Designing a nanobody against a bacterial XRE family regulator

One helical glutamate stood out in this site on a bacterial XRE family transcriptional regulator: four consecutive residues of the starting nanobody's CDR2 loop gathered around it.

Target sequence: MSRELQNSPDILARAFGDVLRSVRKERGLSQEELGDESGYHRTYVSLLERGLKSPSLQTIFQLAHALNTPPSKLLADVEGVMREMTP

Starting nanobody: QVQLVESGGGLVQPRGSLRLSCAASGFTVRNYPVSWYRQAPGKEREMVSTIFAKSGKTNYSDSVKGRFTISRDNAKNTVYLHMNSLKPEDTAVYYCNAAPYGSNPWGQGTQVTVSS

Structure prediction before any mutation:
Amino acid sequence: MSRELQNSPDILARAFGDVLRSVRKERGLSQEELGDESGYHRTYVSLLERGLKSPSLQTIFQLAHALNTPPSKLLADVEGVMREMTP
Amino acid sequence: QVQLVESGGGLVQPRGSLRLSCAASGFTVRNYPVSWYRQAPGKEREMVSTIFAKSGKTNYSDSVKGRFTISRDNAKNTVYLHMNSLKPEDTAVYYCNAAPYGSNPWGQGTQVTVSS
């Protein structure tokens, strides 16, 4: 696989989903509670955490604010997870 | 402009109690999560507790669980940290923070000192 495929939407979406789930659980929120806090339906939160949807920039900011964490911190964690997914 | 001002710190004996206040302006505390952090000398700032806006759910670090209670008074636009059973290791500067539109600068904080 080329370096370009390493940063494909599938890898990014999975990494974002993993980070989102981890931070949500650390905060003690259910998917429904995060949905309520961010203005998204629980089903959409579930799709994001499973890597089945890619979030828009707006979605990233709304989720970060709902979790009371800087969007930049959230994205830095995503980059960290992506690095561990690739040799 | 968002501003959070901490107050209520002081010197307290072990097993004592103290209430910290986080007075907000420029946003409504009911609409955003608000967190308390603390920083002891020579240590990194750590999250202590959060109160979430919609659910009203509260979260606590393991070190303060069962001893501290976060609450919110919407009429005064203020978040409180009720600290009970205080220990010397709770000695720190305490900060509150909310990020309605991104990271906000940290305030001056309020010093809590638990005598040993």

All structures and binding changes came from a computational model that assessed predicted interfaces, and none was measured. Numbering runs sequentially along each chain.

That glutamate was the target's Glu37. Nearby, binder CDR1 and CDR3 met target His65 and Asn68. Each candidate carried substitutions in the working design, the best binder so far.

1. Lys54Asn replaced a CDR2 lysine that lay against target Asp36 and Glu37, its backbone hydrogen-bonded to Glu37. Relative to the working design, the predicted association was essentially unaltered, and the substitution was set aside. Asparagine added hydrogen bonds to both residues' backbones, perhaps offsetting the loss of a positive charge beside two acids.

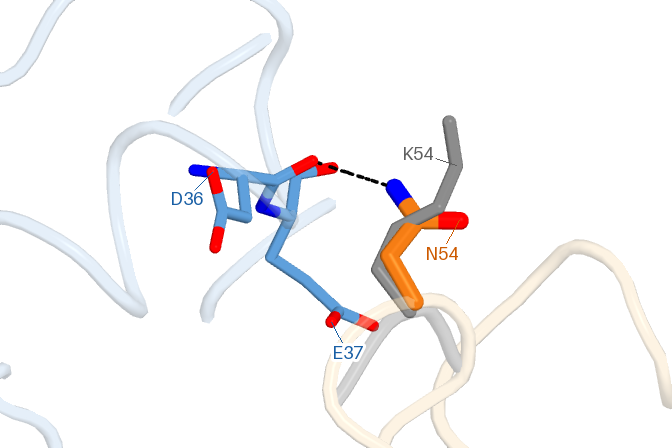
Lys54Asn beside target Asp36 and Glu37, with the old side chain gray, the new one orange and target residues blue. Here and below, any dashes link polar atoms that lie close in one sampled model; the discussion ignores those that don't recur across predictions.

2. Pro33Tyr + Phe52Tyr + Lys54Tyr changed residues touching, respectively, target Ala66 and Asn68; Arg27, Leu29, Glu37 and Leu67; and Asp36 and Glu37. If these were made, binding was likely to be far poorer. No reliable pose emerged, possibly because three tyrosines crowded the interface.

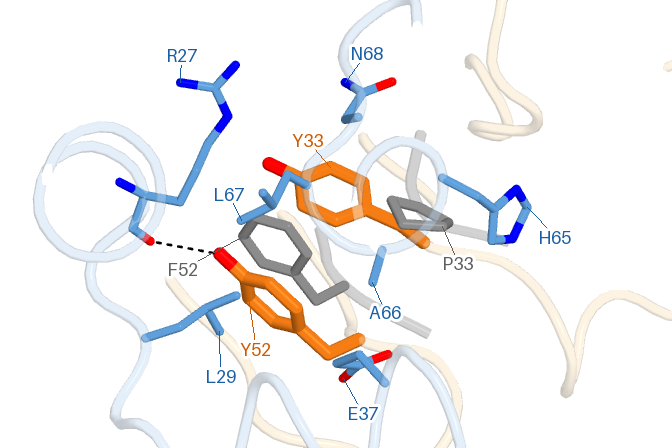
Phe52Tyr and Pro33Tyr near target Leu29, Glu37, Ala66 and Asn68.

3. Lys54Asn + Asn59Thr + Tyr101Ile altered the lysine beside target Asp36 and Glu37, an asparagine against target Arg27, and a CDR3 tyrosine grazing target His65. Afterward, the binder showed a predicted gain in affinity and became the working design. Thr59 hydrogen-bonded to the target's Arg27 backbone and touched Gly28, while binder Ala99 gained a backbone bond to target Asn68. Since Lys54Asn alone had been neutral, the gain probably required at least one of its companions.

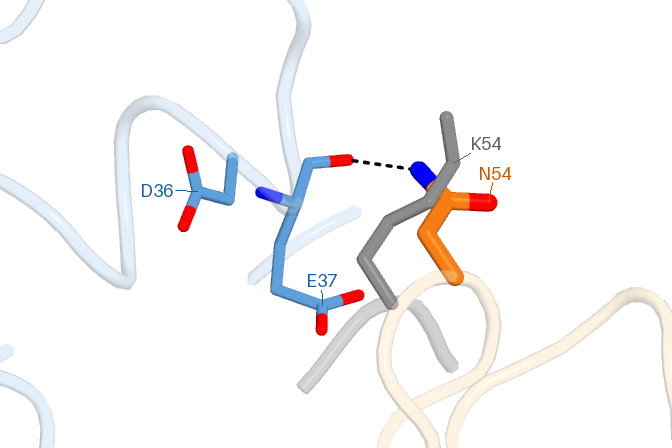
Lys54Asn beside target Asp36 and Glu37.

4. The binder was changed by Asn97Tyr, at a CDR3 residue whose backbone hydrogen-bonded to target Asn68. What followed was a predicted enhancement of binding, and this became the working design. Tyrosine kept the bond and also rested against Asn68, suggesting that a broad ring filled this space better than a small amide.

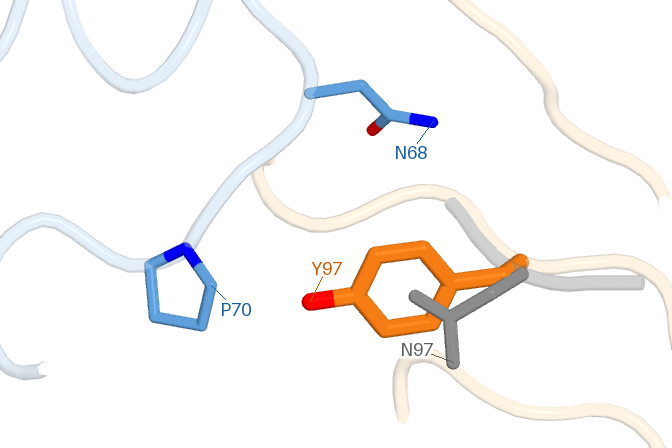
Asn97Tyr near target Asn68 and Pro70.

5. Gly56Leu + Lys57Gly + Tyr97Phe replaced a glycine skimming target Glu37, a lysine touching target Leu29 and salt-bridged to Glu33, and the tyrosine against target Asn68. With these applied, predicted binding was greatly reduced. The model found no dependable pose; removing the salt bridge was one plausible cause.

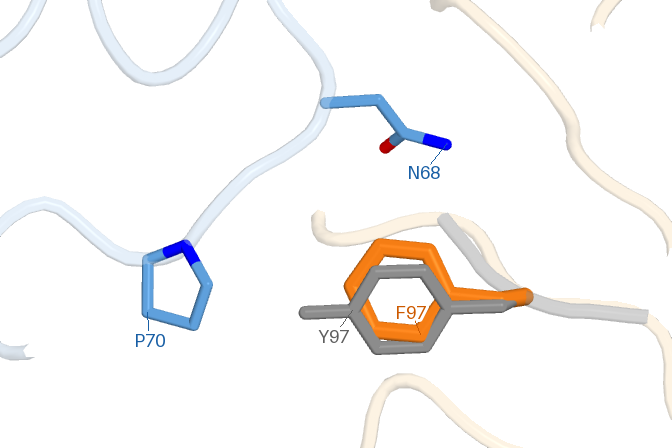
Tyr97Phe near target Asn68 and Pro70, with the variant superimposed on the earlier design's pose.

6. Gly56Gln altered only the glycine skimming target Glu37. Relative to the working design, it weakened the predicted association. Glutamine found no lasting partner on the target. Glycine permits backbone angles that other residues resist, and the CDR2 turn may have needed them.

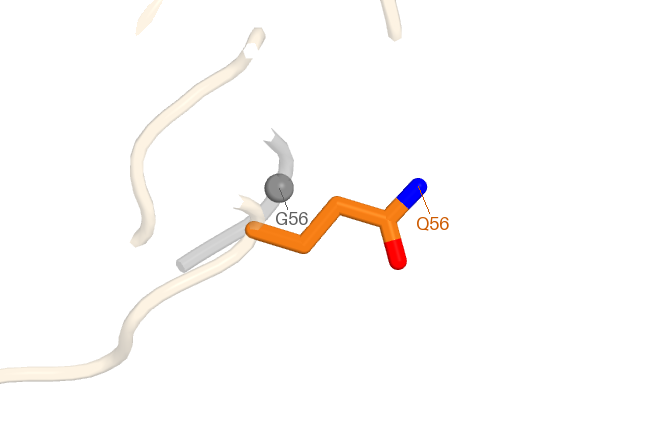
Gly56Gln, with no target residue close enough to be drawn.

7. Phe52Glu + Ser55Arg + Gly56Ser changed the ring against target Leu29 and Glu37, a serine hydrogen-bonded to Glu37, and the neighboring glycine. If these were made, binding was expected to be much poorer. No credible pose resulted. A carboxylate probably suited neither leucine nor glutamate as a neighbor, though its effect was not isolated.

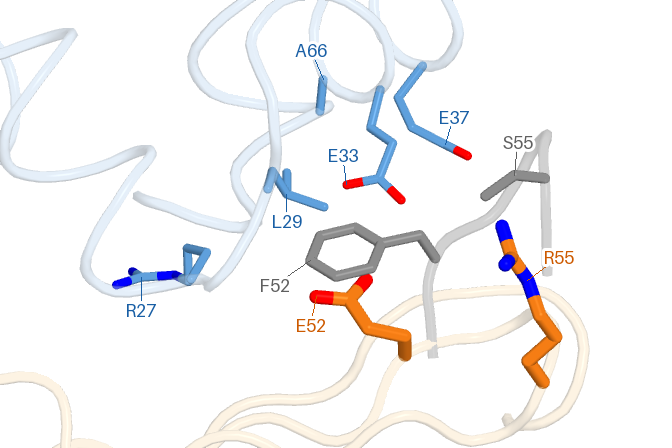
Phe52Glu and Ser55Arg near target Leu29, Glu33 and Glu37.

8. Val29Phe + Ser55Thr + Asn104Asp changed the serine bonded to target Glu37 and two residues without lasting target contact. Afterward, the binder showed higher predicted affinity and became the working design. Threonine kept the hydrogen bonds and, with its extra methyl, also lay against target Asp36 and Glu37. Phe29 made no steady contact, and Asp104 only brushed target Pro70. Elsewhere, binder Asn31 and Tyr32 engaged target His65 and Ile101 reached target Phe61, although Tyr97 lost its packing against Asn68. No single substitution could be credited.

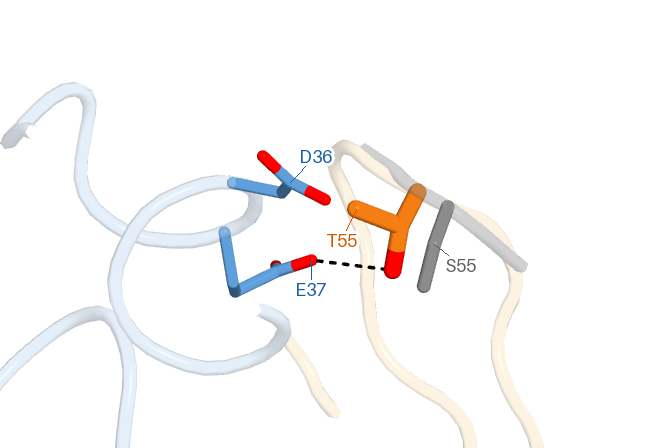
Ser55Thr beside target Asp36 and Glu37.

9. The binder was changed by Tyr97Leu, where the backbone bonded to target Asn68. What followed was a large predicted impairment of binding. The bond survived, but binder Ala99 lost target Pro70 and Ile101 lost target Phe61, suggesting that the tyrosine had helped position CDR3.

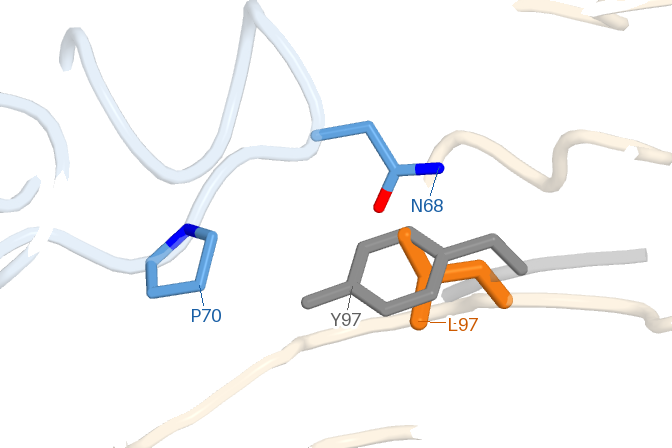
Tyr97Leu near target Asn68 and Pro70.

10. Phe52Gln + Lys57Leu + Ile101Leu replaced the ring against target Leu29 and Glu37, the lysine paired with target Glu33, and the isoleucine against target Phe61 and Pro71. With these applied, modelled binding was sharply reduced. The complex had no trustworthy pose, perhaps because aromatic packing and a salt bridge disappeared together.

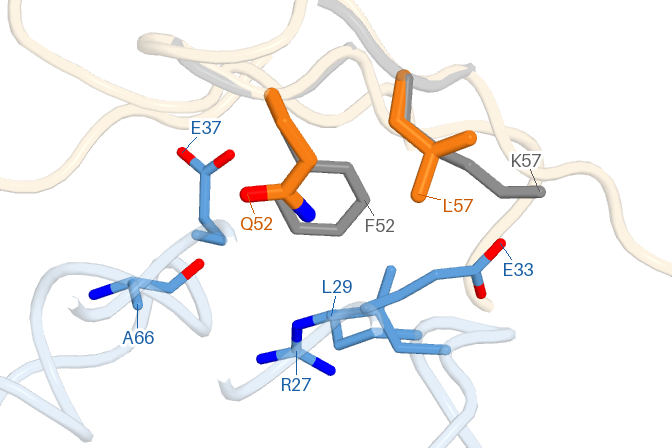
Phe52Gln and Lys57Leu near target Leu29, Glu33 and Glu37, with the variant superimposed on the earlier design's pose.

11. Tyr97Thr put a small polar residue at the position bonded to target Asn68. Relative to the working design, it greatly weakened the predicted association. The backbone bond persisted, but binder Ala99 lost target Thr69, and Ile101 lost target Phe61 and Pro71. As with leucine, the loop apparently missed the ring's support.

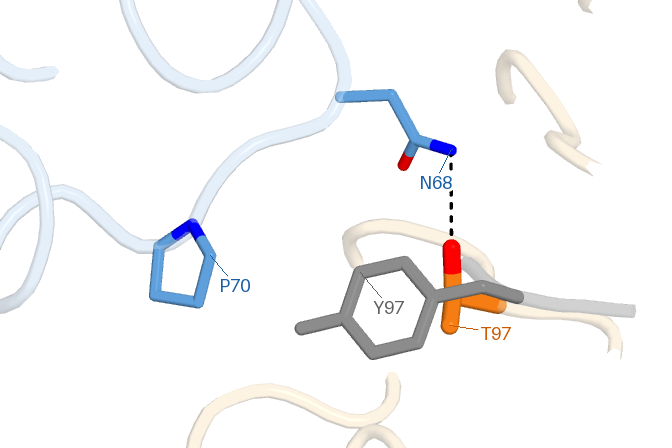
Tyr97Thr near target Asn68 and Pro70.

12. Ala98Leu enlarged a CDR3 residue that only grazed target Asn68. If this was made, binding was likely to be far poorer. Leucine gained no contact, and binder Ile101 lost target Pro71. The added bulk may have displaced the loop.

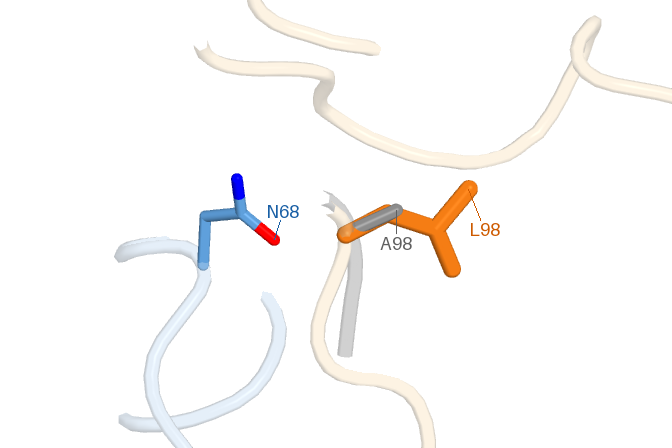
Ala98Leu beside target Asn68.

13. Ser35Thr + Thr59Leu + Ile101Tyr changed residues hydrogen-bonded to target Asn68, bonded to the target's Arg27 backbone, and touching target Phe61 and Pro71, respectively. Afterward, the binder showed a large loss in predicted affinity. Thr35 kept its bond, and Tyr101 kept its partners while adding target His65. Leu59 touched target Leu29 but had no hydroxyl for the Arg27 bond, a possible cause of the loss.

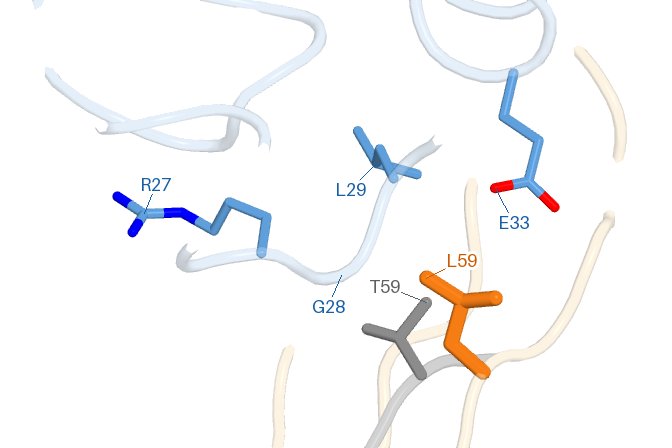
Thr59Leu near target Arg27, Gly28 and Leu29.

14. The binder was changed by Thr55Tyr + Ala98Tyr + Ile101Phe, at residues bonded to target Glu37, grazing target Asn68, and touching target Phe61 and Pro71. What followed was severe impairment of predicted binding. Tyr55 retained only target Asp36, Tyr98 gained nothing, and Phe101 lost steady contact. The vanished Glu37 bonds probably contributed, as a long side chain could hardly place its hydroxyl where threonine did.

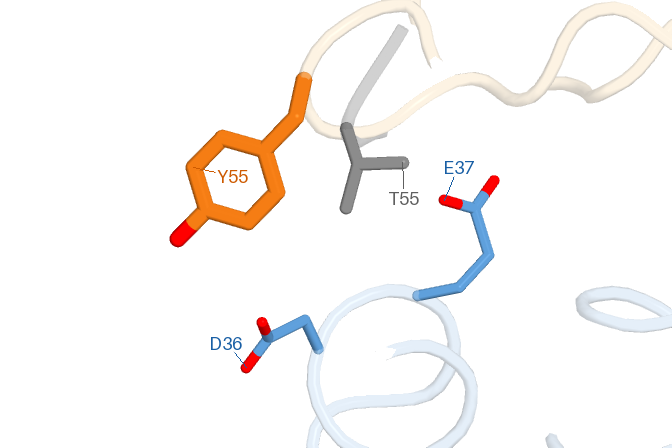
Thr55Tyr beside target Asp36 and Glu37.

15. Tyr32Trp + Lys57Gly + Ala99Ile replaced the ring against target His65, the lysine paired with target Glu33, and an alanine bonded to target Asn68 and touching Thr69 and Pro70. With these applied, expected binding was greatly reduced. Trp32 still met His65, and Ile99 touched His65, Asn68 and Thr69. However, the salt bridge, position 99's backbone bond and binder Ile101's contacts all disappeared, which likely outweighed the new packing.

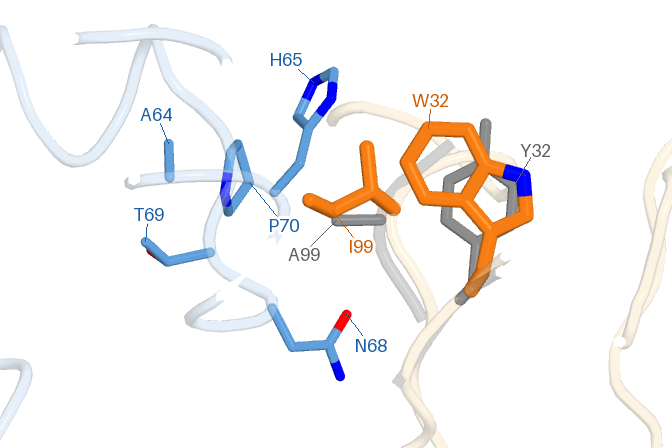
Ala99Ile and Tyr32Trp near target His65, Asn68, Thr69 and Pro70.

16. Tyr32Leu + Pro33Leu + Ile101Val changed residues lying against target His65, Asn68, and the Phe61 and Pro71 patch, respectively. Relative to the working design, they severely weakened the predicted association. No convincing pose remained, so contacts could not reveal the cause.

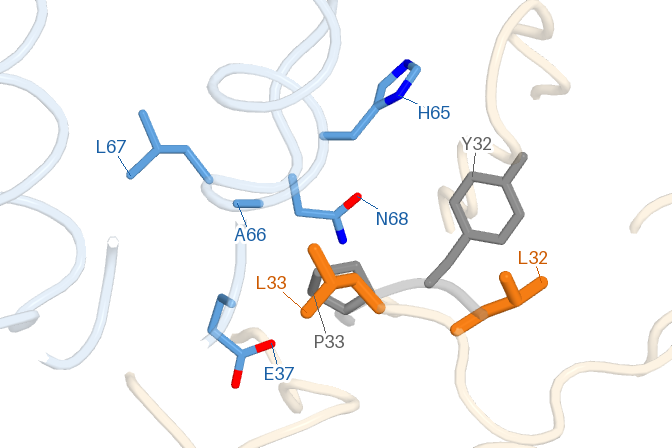
Pro33Leu and Tyr32Leu near target His65, Ala66 and Asn68.

17. Tyr32Phe + Ala53Glu + Tyr97Phe altered the ring against target His65 and residues whose backbones bonded to target Glu37 and Asn68. If these were made, binding was likely to be poorer. Phe32 kept His65, and Phe97 kept its bond while touching Asn68 and Pro70. Glu53 bonded to His65 instead of Glu37, perhaps repelled by the like charge, and binder Ile101 lost its contacts.

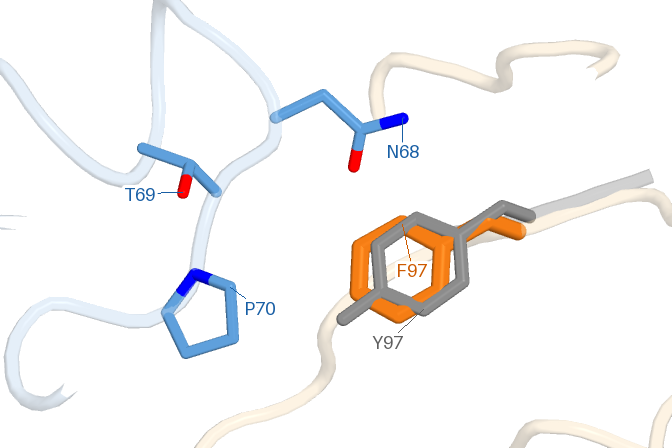
Tyr97Phe near target Asn68, Thr69 and Pro70.

Candidate 8 was the best overall, carrying Val29Phe + Lys54Asn + Ser55Thr + Asn59Thr + Asn97Tyr + Tyr101Ile + Asn104Asp. Its interface was modelled with confidence, and its predicted binding far exceeded that of the starting nanobody.

Final nanobody: QVQLVESGGGLVQPRGSLRLSCAASGFTFRNYPVSWYRQAPGKEREMVSTIFANTGKTTYSDSVKGRFTISRDNAKNTVYLHMNSLKPEDTAVYYCYAAPIGSDPWGQGTQVTVSS

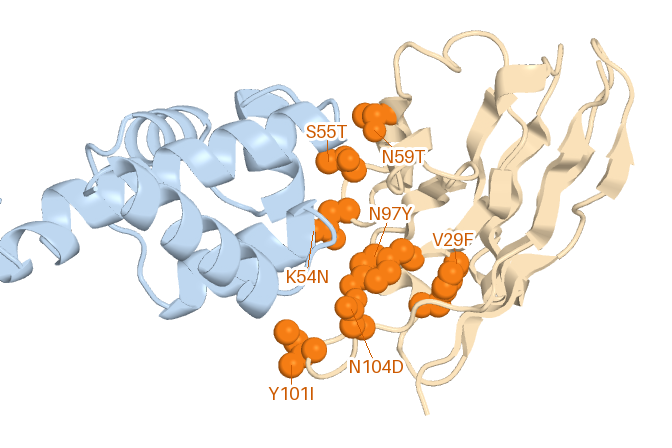
The whole final complex, with the target pale blue, the binder pale orange and side chains that differ from the start as orange spheres.

The predictions favored a binder built around two hydrogen-bonding anchors. Target Glu37 took backbone bonds from binder positions 53 to 55, with a small hydroxyl side chain at 55, phenylalanine at 52 covering target Leu29, and glycine at 56. Target Asn68 took bonds from binder Ser35 and the backbones of 97 and 99, with tyrosine preferred at 97 and alanine at 98.

Around these anchors, the favored design offered lysine at 57 to target Glu33, threonine at 59 to the target's Arg27 backbone, a ring at 32 to target His65, and isoleucine at 101 to target Phe61 and Pro71. Single substitutions argued against leucine or threonine at 97, leucine at 98 and glutamine at 56. Less certainly, because they were tested only in combination, the predictions disfavored acids near target Glu37, replacement of binder Pro33, Phe52 or Lys57, and bulk at 55 or 99.